The starting design is an 84-residue helical minibinder that lays its third and fourth helices against a PRD domain-containing protein from Bacillaceae.

Target sequence: MDASLKERIDLLHNTNQINDDIFHRLPDIFEKVEKFLDVKLTEENAGSFASHISVALQRISEKKAVTEIAAELETVIEKNPDFYQYAKQLLSENSGDVDINAEAAFITLYFCLLTGRENE

Starting binder: SRLRREALRKFEELVDKVGGDDEDLKKRAKKVAKRIEKANDRALLYILLVLHAMERYIERNPENAKIQMRLVLKDIENVIRRFQ

The predicted pose of the binder on its target:
Amino acid sequence: MDASLKERIDLLHNTNQINDDIFHRLPDIFEKVEKFLDVKLTEENAGSFASHISVALQRISEKKAVTEIAAELETVIEKNPDFYQYAKQLLSENSGDVDINAEAAFITLYFCLLTGRENE
Amino acid sequence: SRLRREALRKFEELVDKVGGDDEDLKKRAKKVAKRIEKANDRALLYILLVLHAMERYIERNPENAKIQMRLVLKDIENVIRRFQ
């Protein structure tokens, strides 16, 4: 894990924004994302992604996942079904019966940012 | 453009909500706002993504909002630089 990303994740943990279980699972989650997208996650390209997915996992663990898919995201998931399906798979590993579809839609757009894939 | 107007509106809303009397944060936010004004539509889409993420953070943990806003300012600058 990139050292500056680790510092960001340490800050989220130390300020109680994510629990211990999520904190300890994030390195593996980031490695899976790197392998799936064929990118390296750094502070420069992935700072917002790292913060977002960490807190999204915390929302899911609290059964407080966002449930509304913004209109702008409907086109993104339609054009990127591979990213959307992987985002859902990634978020569902400890979600129980929580609806993670809206959270996965946001992650799909982050995957577009990380890879530079066009959203049009 | 609609994206630019929305991004600036949301950015200024969140900075006002978070900034209080923190003059360093407000100074940095003014510089970032000028960069948003010049950003292209591709960067603006991702800036909105970052801002919506920040809005969700403020709702959950307002006591850490200033720390998070400093990270968000850096994240927005990185998005703009990537898509120039």

On binder helix 3, Y46 and L49 cover a hydrophobic patch made of target L109, Y110, C112 and L113, while A53 rests on target H52. Helix 4 is more polar, with K74, D75 and R81 forming salt bridges to target E43, R8 and E44, respectively. All structures and binding effects here are computed rather than measured. Mutations always refer to the binder, and the parent sequence is the best design so far.

Under I67E+K74R, predicted binding is better. E67 settles against target L11, which isoleucine only grazed. R74 keeps the salt bridge to target E43, though it approaches the like-charged R8. Either mutation could be responsible, and both enter the parent sequence.

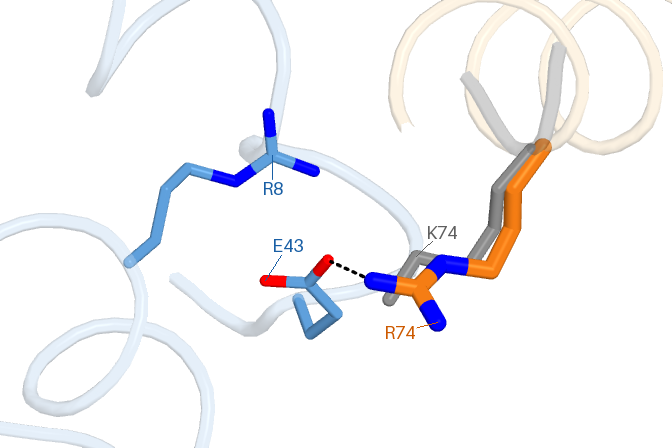
K74R beside target R8 and E43, with the old side chain gray, the new one orange and target residues blue. In every panel, a dashed line is a polar contact in that particular model; some don't hold up in repeat predictions, and the text doesn't count them.

The computed verdict on R56F+L71M is inconsequential. F56 spreads over target Q17, V55, Q58 and R59, where arginine made little contact, and M71 lies on target R8 as leucine did. Losses elsewhere, including binder V50 against target S48, may offset the gain, and the parent sequence stands.

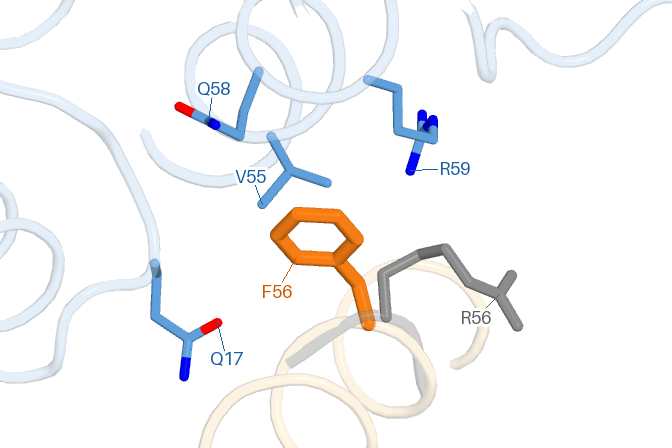
R56F with target Q17, V55, Q58 and R59, the old binder overlaid on the new pose.

The R42I+L49A variant should bind far less tightly than the parent sequence, and it has no reliable placement on the target. R42 was only brushing target E118, whereas L49 covered target L109 and Y110, so shrinking the leucine is the likelier cause.

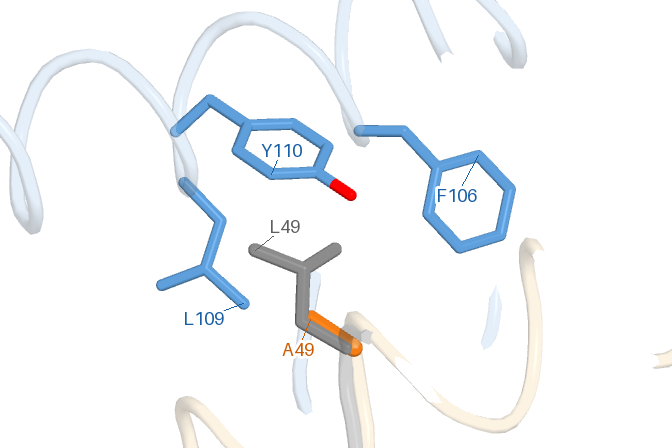
L49A near target F106, L109 and Y110, the variant overlaid on the earlier pose.

With R42I+Y46A, modelled binding is much worse. Alanine cannot fill the space tyrosine occupied against target L109, C112 and L113, and I42 only skims target V76 and L109. The binder shifts, plausibly because the ring was anchoring it.

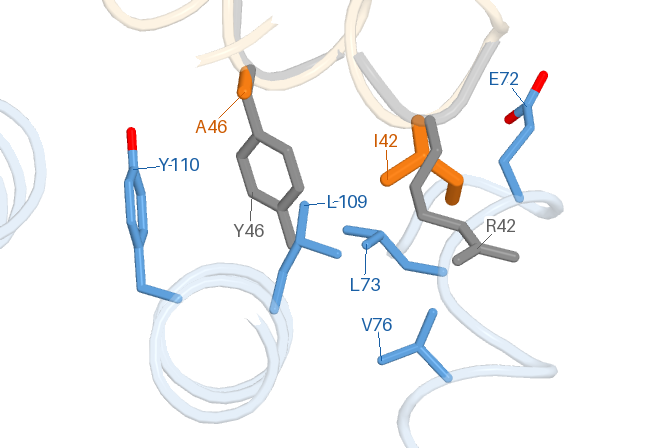
Y46A and R42I near target V76, L109 and Y110, the old binder overlaid on the new pose.

R42I+V50M is predicted to be detrimental. V50 sat against target S48, but the longer methionine hardly engages it, and I42 contributes little. The binder shifts, pulling its Y46 off target C112 and L113 and bringing its D41 near the like-charged target E72.

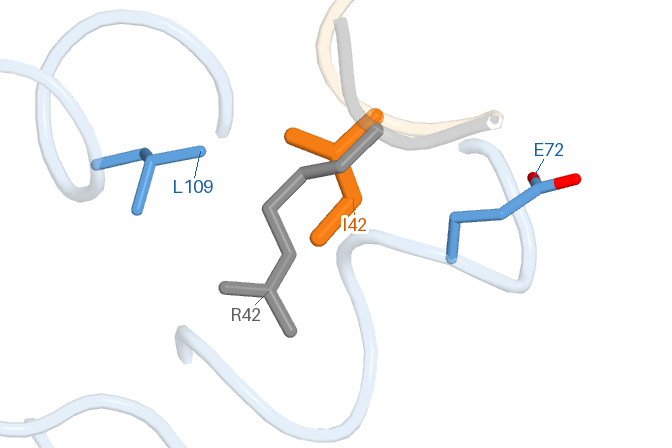
R42I near target E72 and L109, the old binder overlaid on the new pose.

The L45M+R82Q variant should bind much more weakly than the parent sequence. M45 still meets target L109, but Q82 gives up arginine's hydrogen bonds to the backbone of target L113 and L114. Neighboring contacts also rearrange, so neither mutation can be singled out.

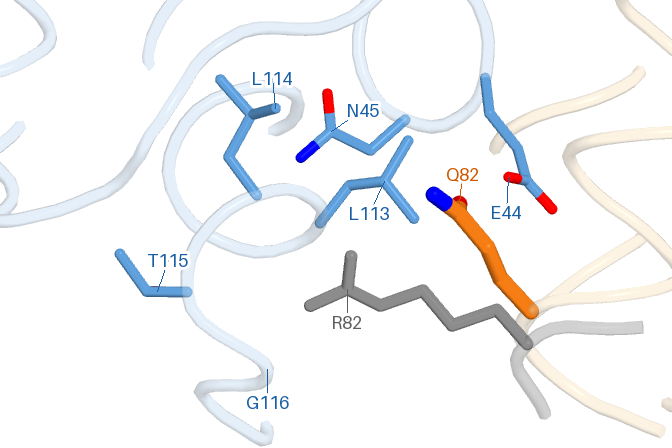
R82Q with target E44, N45, L113 and L114.

Under R74H+R81K, predicted binding is far worse. K81 preserves the salt bridge to target E44, but the shorter, mostly uncharged H74 loses the one to target E43. Binder L71 also leaves target R8, so the cost may extend beyond that bridge.

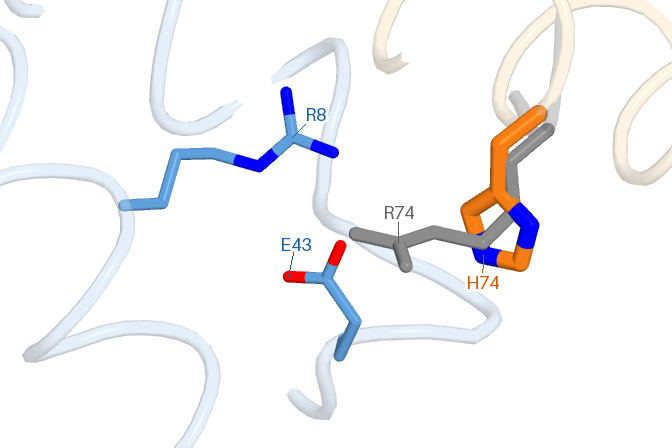
R74H beside target R8 and E43.

The computed verdict on L49Y+L71K is strongly detrimental. The binder adopts another pose, with Y49 on target V76, L109 and C112 rather than L109 and Y110. K71 loses leucine's contact with target R8. Excess bulk at 49 and charge repulsion at 71 are both plausible causes.

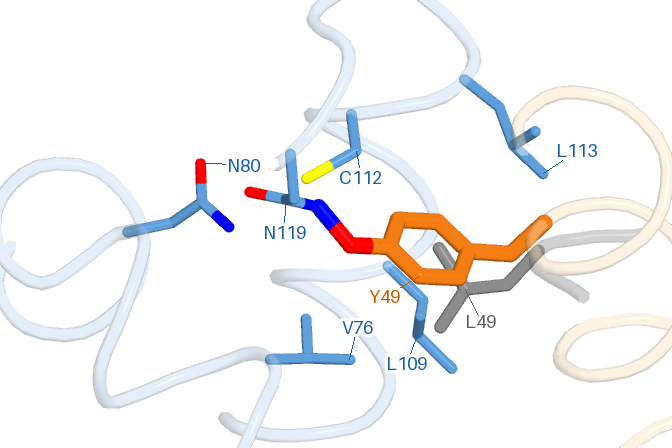
L49Y with target V76, L109 and C112, the old binder overlaid on the new pose.

The A53D+R56F variant should bind more tightly than the parent sequence. Where alanine simply rested on target H52, D53 adds a hydrogen bond to it and a salt bridge to target R59. F56 covers target V55 and the aliphatic stems of Q58 and R59. Since R56F gave no gain alongside L71M, the aspartate may matter more, though it is never tested alone. Both are carried forward.

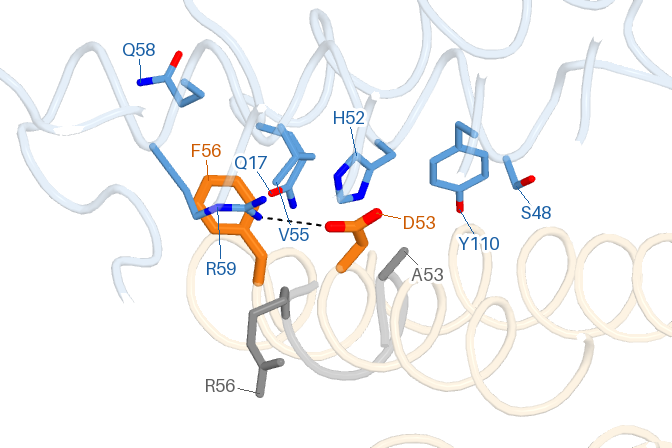
A53D and R56F with target H52, V55, Q58 and R59.

With Y46N+R82Y, modelled binding is worse. N46 hydrogen-bonds to target Y110, but loses the ring's contact with target L113 and its hydrogen bonds to the L109 and L113 backbone. Y82 stays against target L113 without arginine's backbone bond. A small polar residue seems a poor substitute at 46.

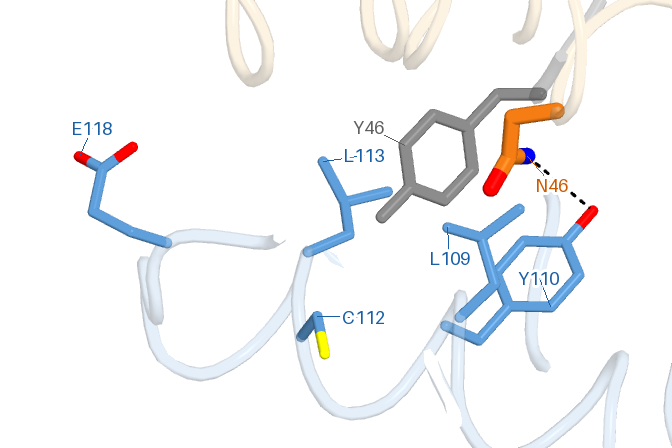
Y46N among target L109, Y110 and L113.

F56H+R82Q is predicted to be inconsequential, and the parent sequence stays. H56 retains only target V55, while Q82 touches target L113 without the hydrogen bond. R82Q is therefore tolerable here, suggesting that the earlier loss involved L45M or the different parent sequence.

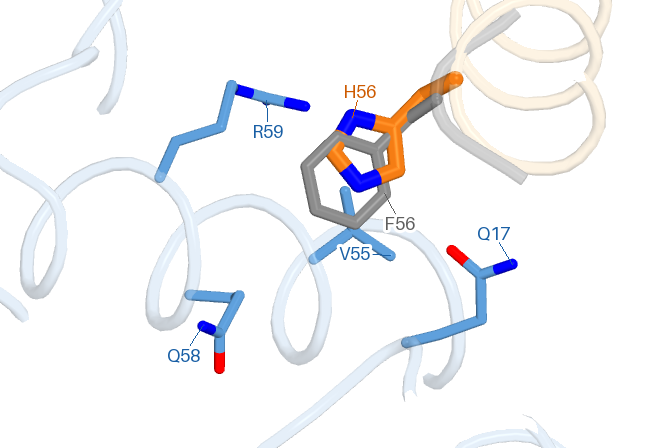
F56H with target Q17, V55, Q58 and R59.

The D53Q+L71W variant should bind far less tightly than the parent sequence. Q53 hydrogen-bonds to target H52 and R59 but lacks the charge for a salt bridge. W71 reaches beyond target R8 to E7, L11 and E43, yet binder Y57 loses its backbone hydrogen bond to target Q17. A larger side chain can touch more while perhaps unseating its neighbors.

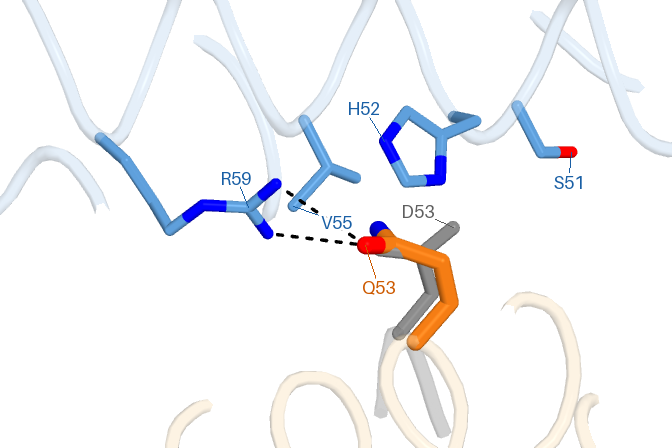
D53Q with target H52, V55 and R59.

Under R42Y+D75Q, predicted binding is much worse. Y42 adds target V76 to arginine's contacts with L109 and E118, but Q75 forfeits the salt bridge to target R8 and most contact with S48. Binder Y46 also loses its hydrogen bonds to the target backbone, so both helices are disturbed.

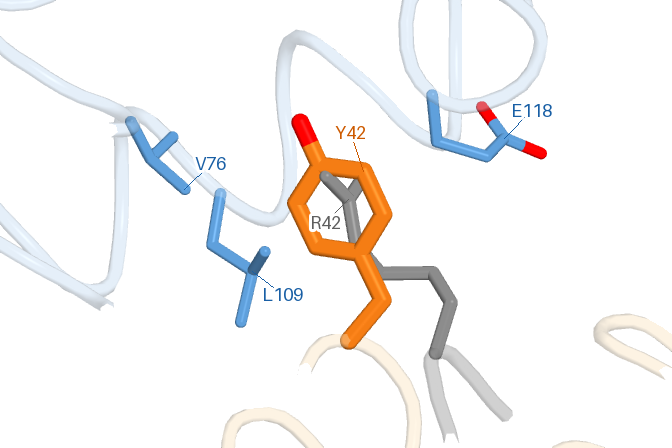
R42Y with target V76, L109 and E118.

The computed verdict on R42I+R82Y is inconsequential, so neither is kept. I42 withdraws from target L109 and scarcely reaches E118, while Y82 trades the backbone bond at target L113 for a hydrogen bond to E118. Unless these effects cancel, the earlier losses involving either mutation probably came from their partners at 46, 49 and 50.

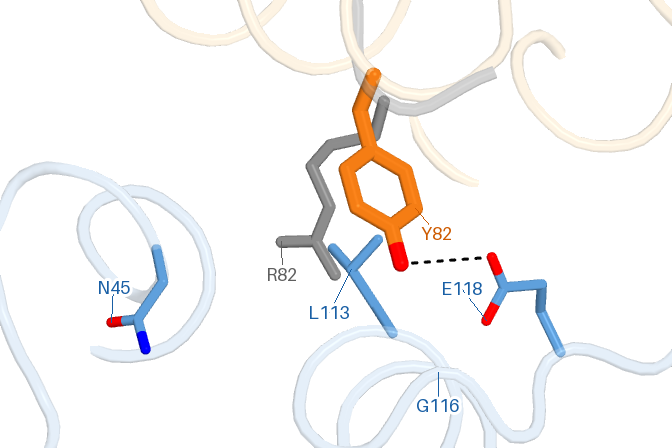
R82Y with target N45, L113 and E118.

The Y46F+Y57F variant should bind much more weakly than the parent sequence. F46 still covers target L109, Y110 and L113 but, lacking a hydroxyl, makes no hydrogen bonds to their backbone. F57 exchanges target V55 for T15 and loses its own backbone's bond to target Q17. Rings alone appear insufficient, although the two effects cannot be separated.

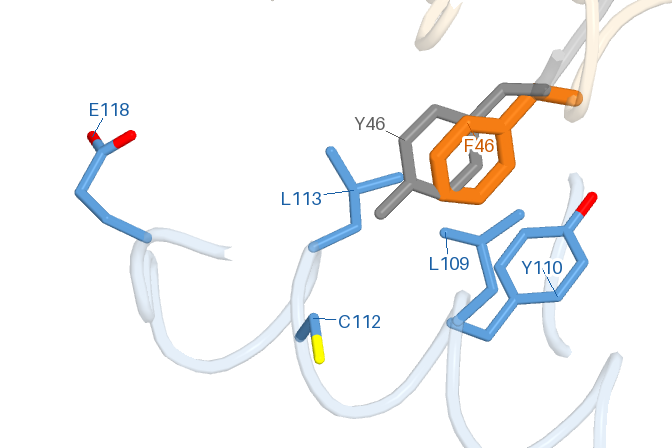
Y46F among target L109, Y110 and L113.

With E67R+R74E, modelled binding is essentially unaffected, and the parent sequence remains. R67 lies on target L11 as glutamate did, presumably through its aliphatic stem. E74 replaces the salt bridge to target E43 with a like-charge pairing, but removes the positive charge near target R8. That may be an even trade, and it shows that this bridge can be dispensable.

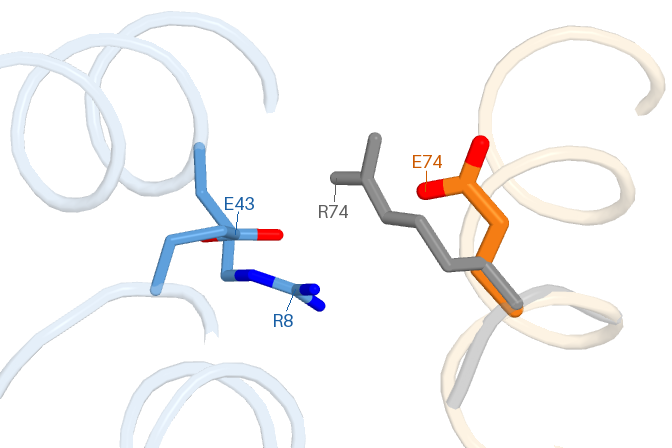
R74E beside target R8 and E43.

L49K+D75G is predicted to be strongly detrimental, leaving no dependable binding arrangement. Lysine puts a charge where leucine met the aromatic target residues F106 and Y110. Glycine removes the salt bridge to target R8 and may also loosen helix 4.

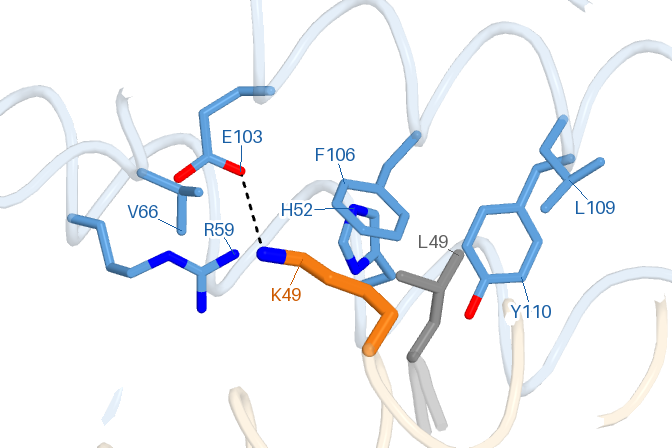
L49K near target F106, L109 and Y110.

The Q68L+N78R variant should bind more tightly than the parent sequence. L68 offers target L11 a more hydrophobic partner than glutamine. N78 hardly reached target E44, whereas the long R78 forms salt bridges to target E43 and E44 and a hydrogen bond to the E43 backbone, despite nearby target R8. Both are carried forward, with their separate contributions unresolved.

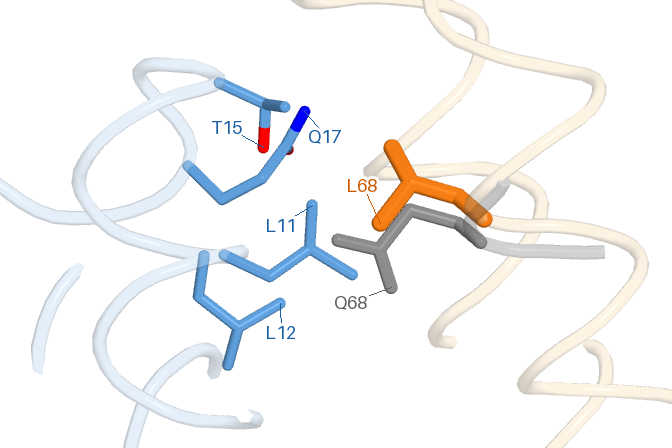
Q68L with target L11, L12, T15 and Q17.

Under I76L+R81G, predicted binding is unaffected, and the parent sequence is retained. Neither position holds a lasting target contact before or after mutation, as R81 has by now lost its original salt bridge.

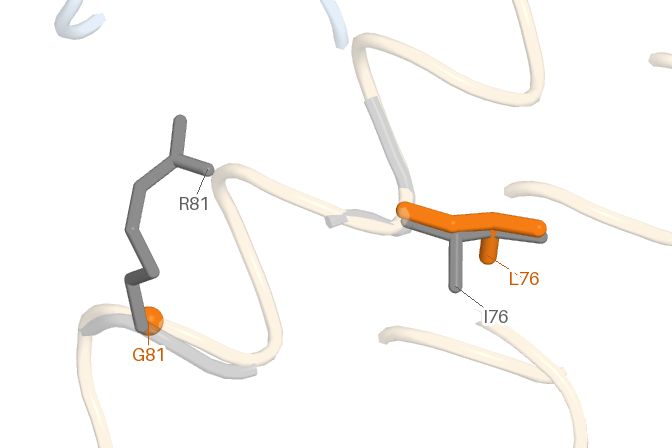
R81G and I76L, with no target residue close enough to be drawn.

The best design thus carries A53D+R56F+I67E+Q68L+K74R+N78R. It is predicted to bind far better than the starting design, with a confidently modelled interface.

Final binder: SRLRREALRKFEELVDKVGGDDEDLKKRAKKVAKRIEKANDRALLYILLVLHDMEFYIERNPENAKELMRLVLRDIERVIRRFQ

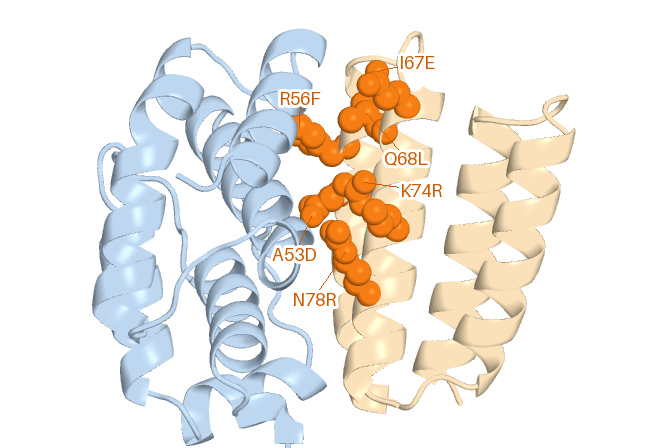
The final complex, with the target pale blue, the binder pale orange and the side chains that differ from the start as orange spheres.

For this target, the predictions favor a hydrophobic anchor supported by matched charges, bearing in mind that every mutation was tested in a pair. On binder helix 3, they favor tyrosine at 46, whose ring and hydroxyl both engage the target L109–L113 patch, and leucine at 49 against target F106 and Y110. Further along, they favor aspartate at 53 for target H52 and R59, a ring at 56 over target V55, and tyrosine at 57 by target L12 and Q17.

On binder helix 4, the favored residues are leucine at 68 for target L11, leucine or methionine at 71 and aspartate at 75 for target R8, and arginine at 78 for target E43 and E44. Binder positions 42, 67, 74, 76, 81 and 82 each tolerate some substitution. The predictions argue against replacing Y46 or L49, lengthening V50, removing the negative charge at 53 or 75, and placing lysine or tryptophan at 71.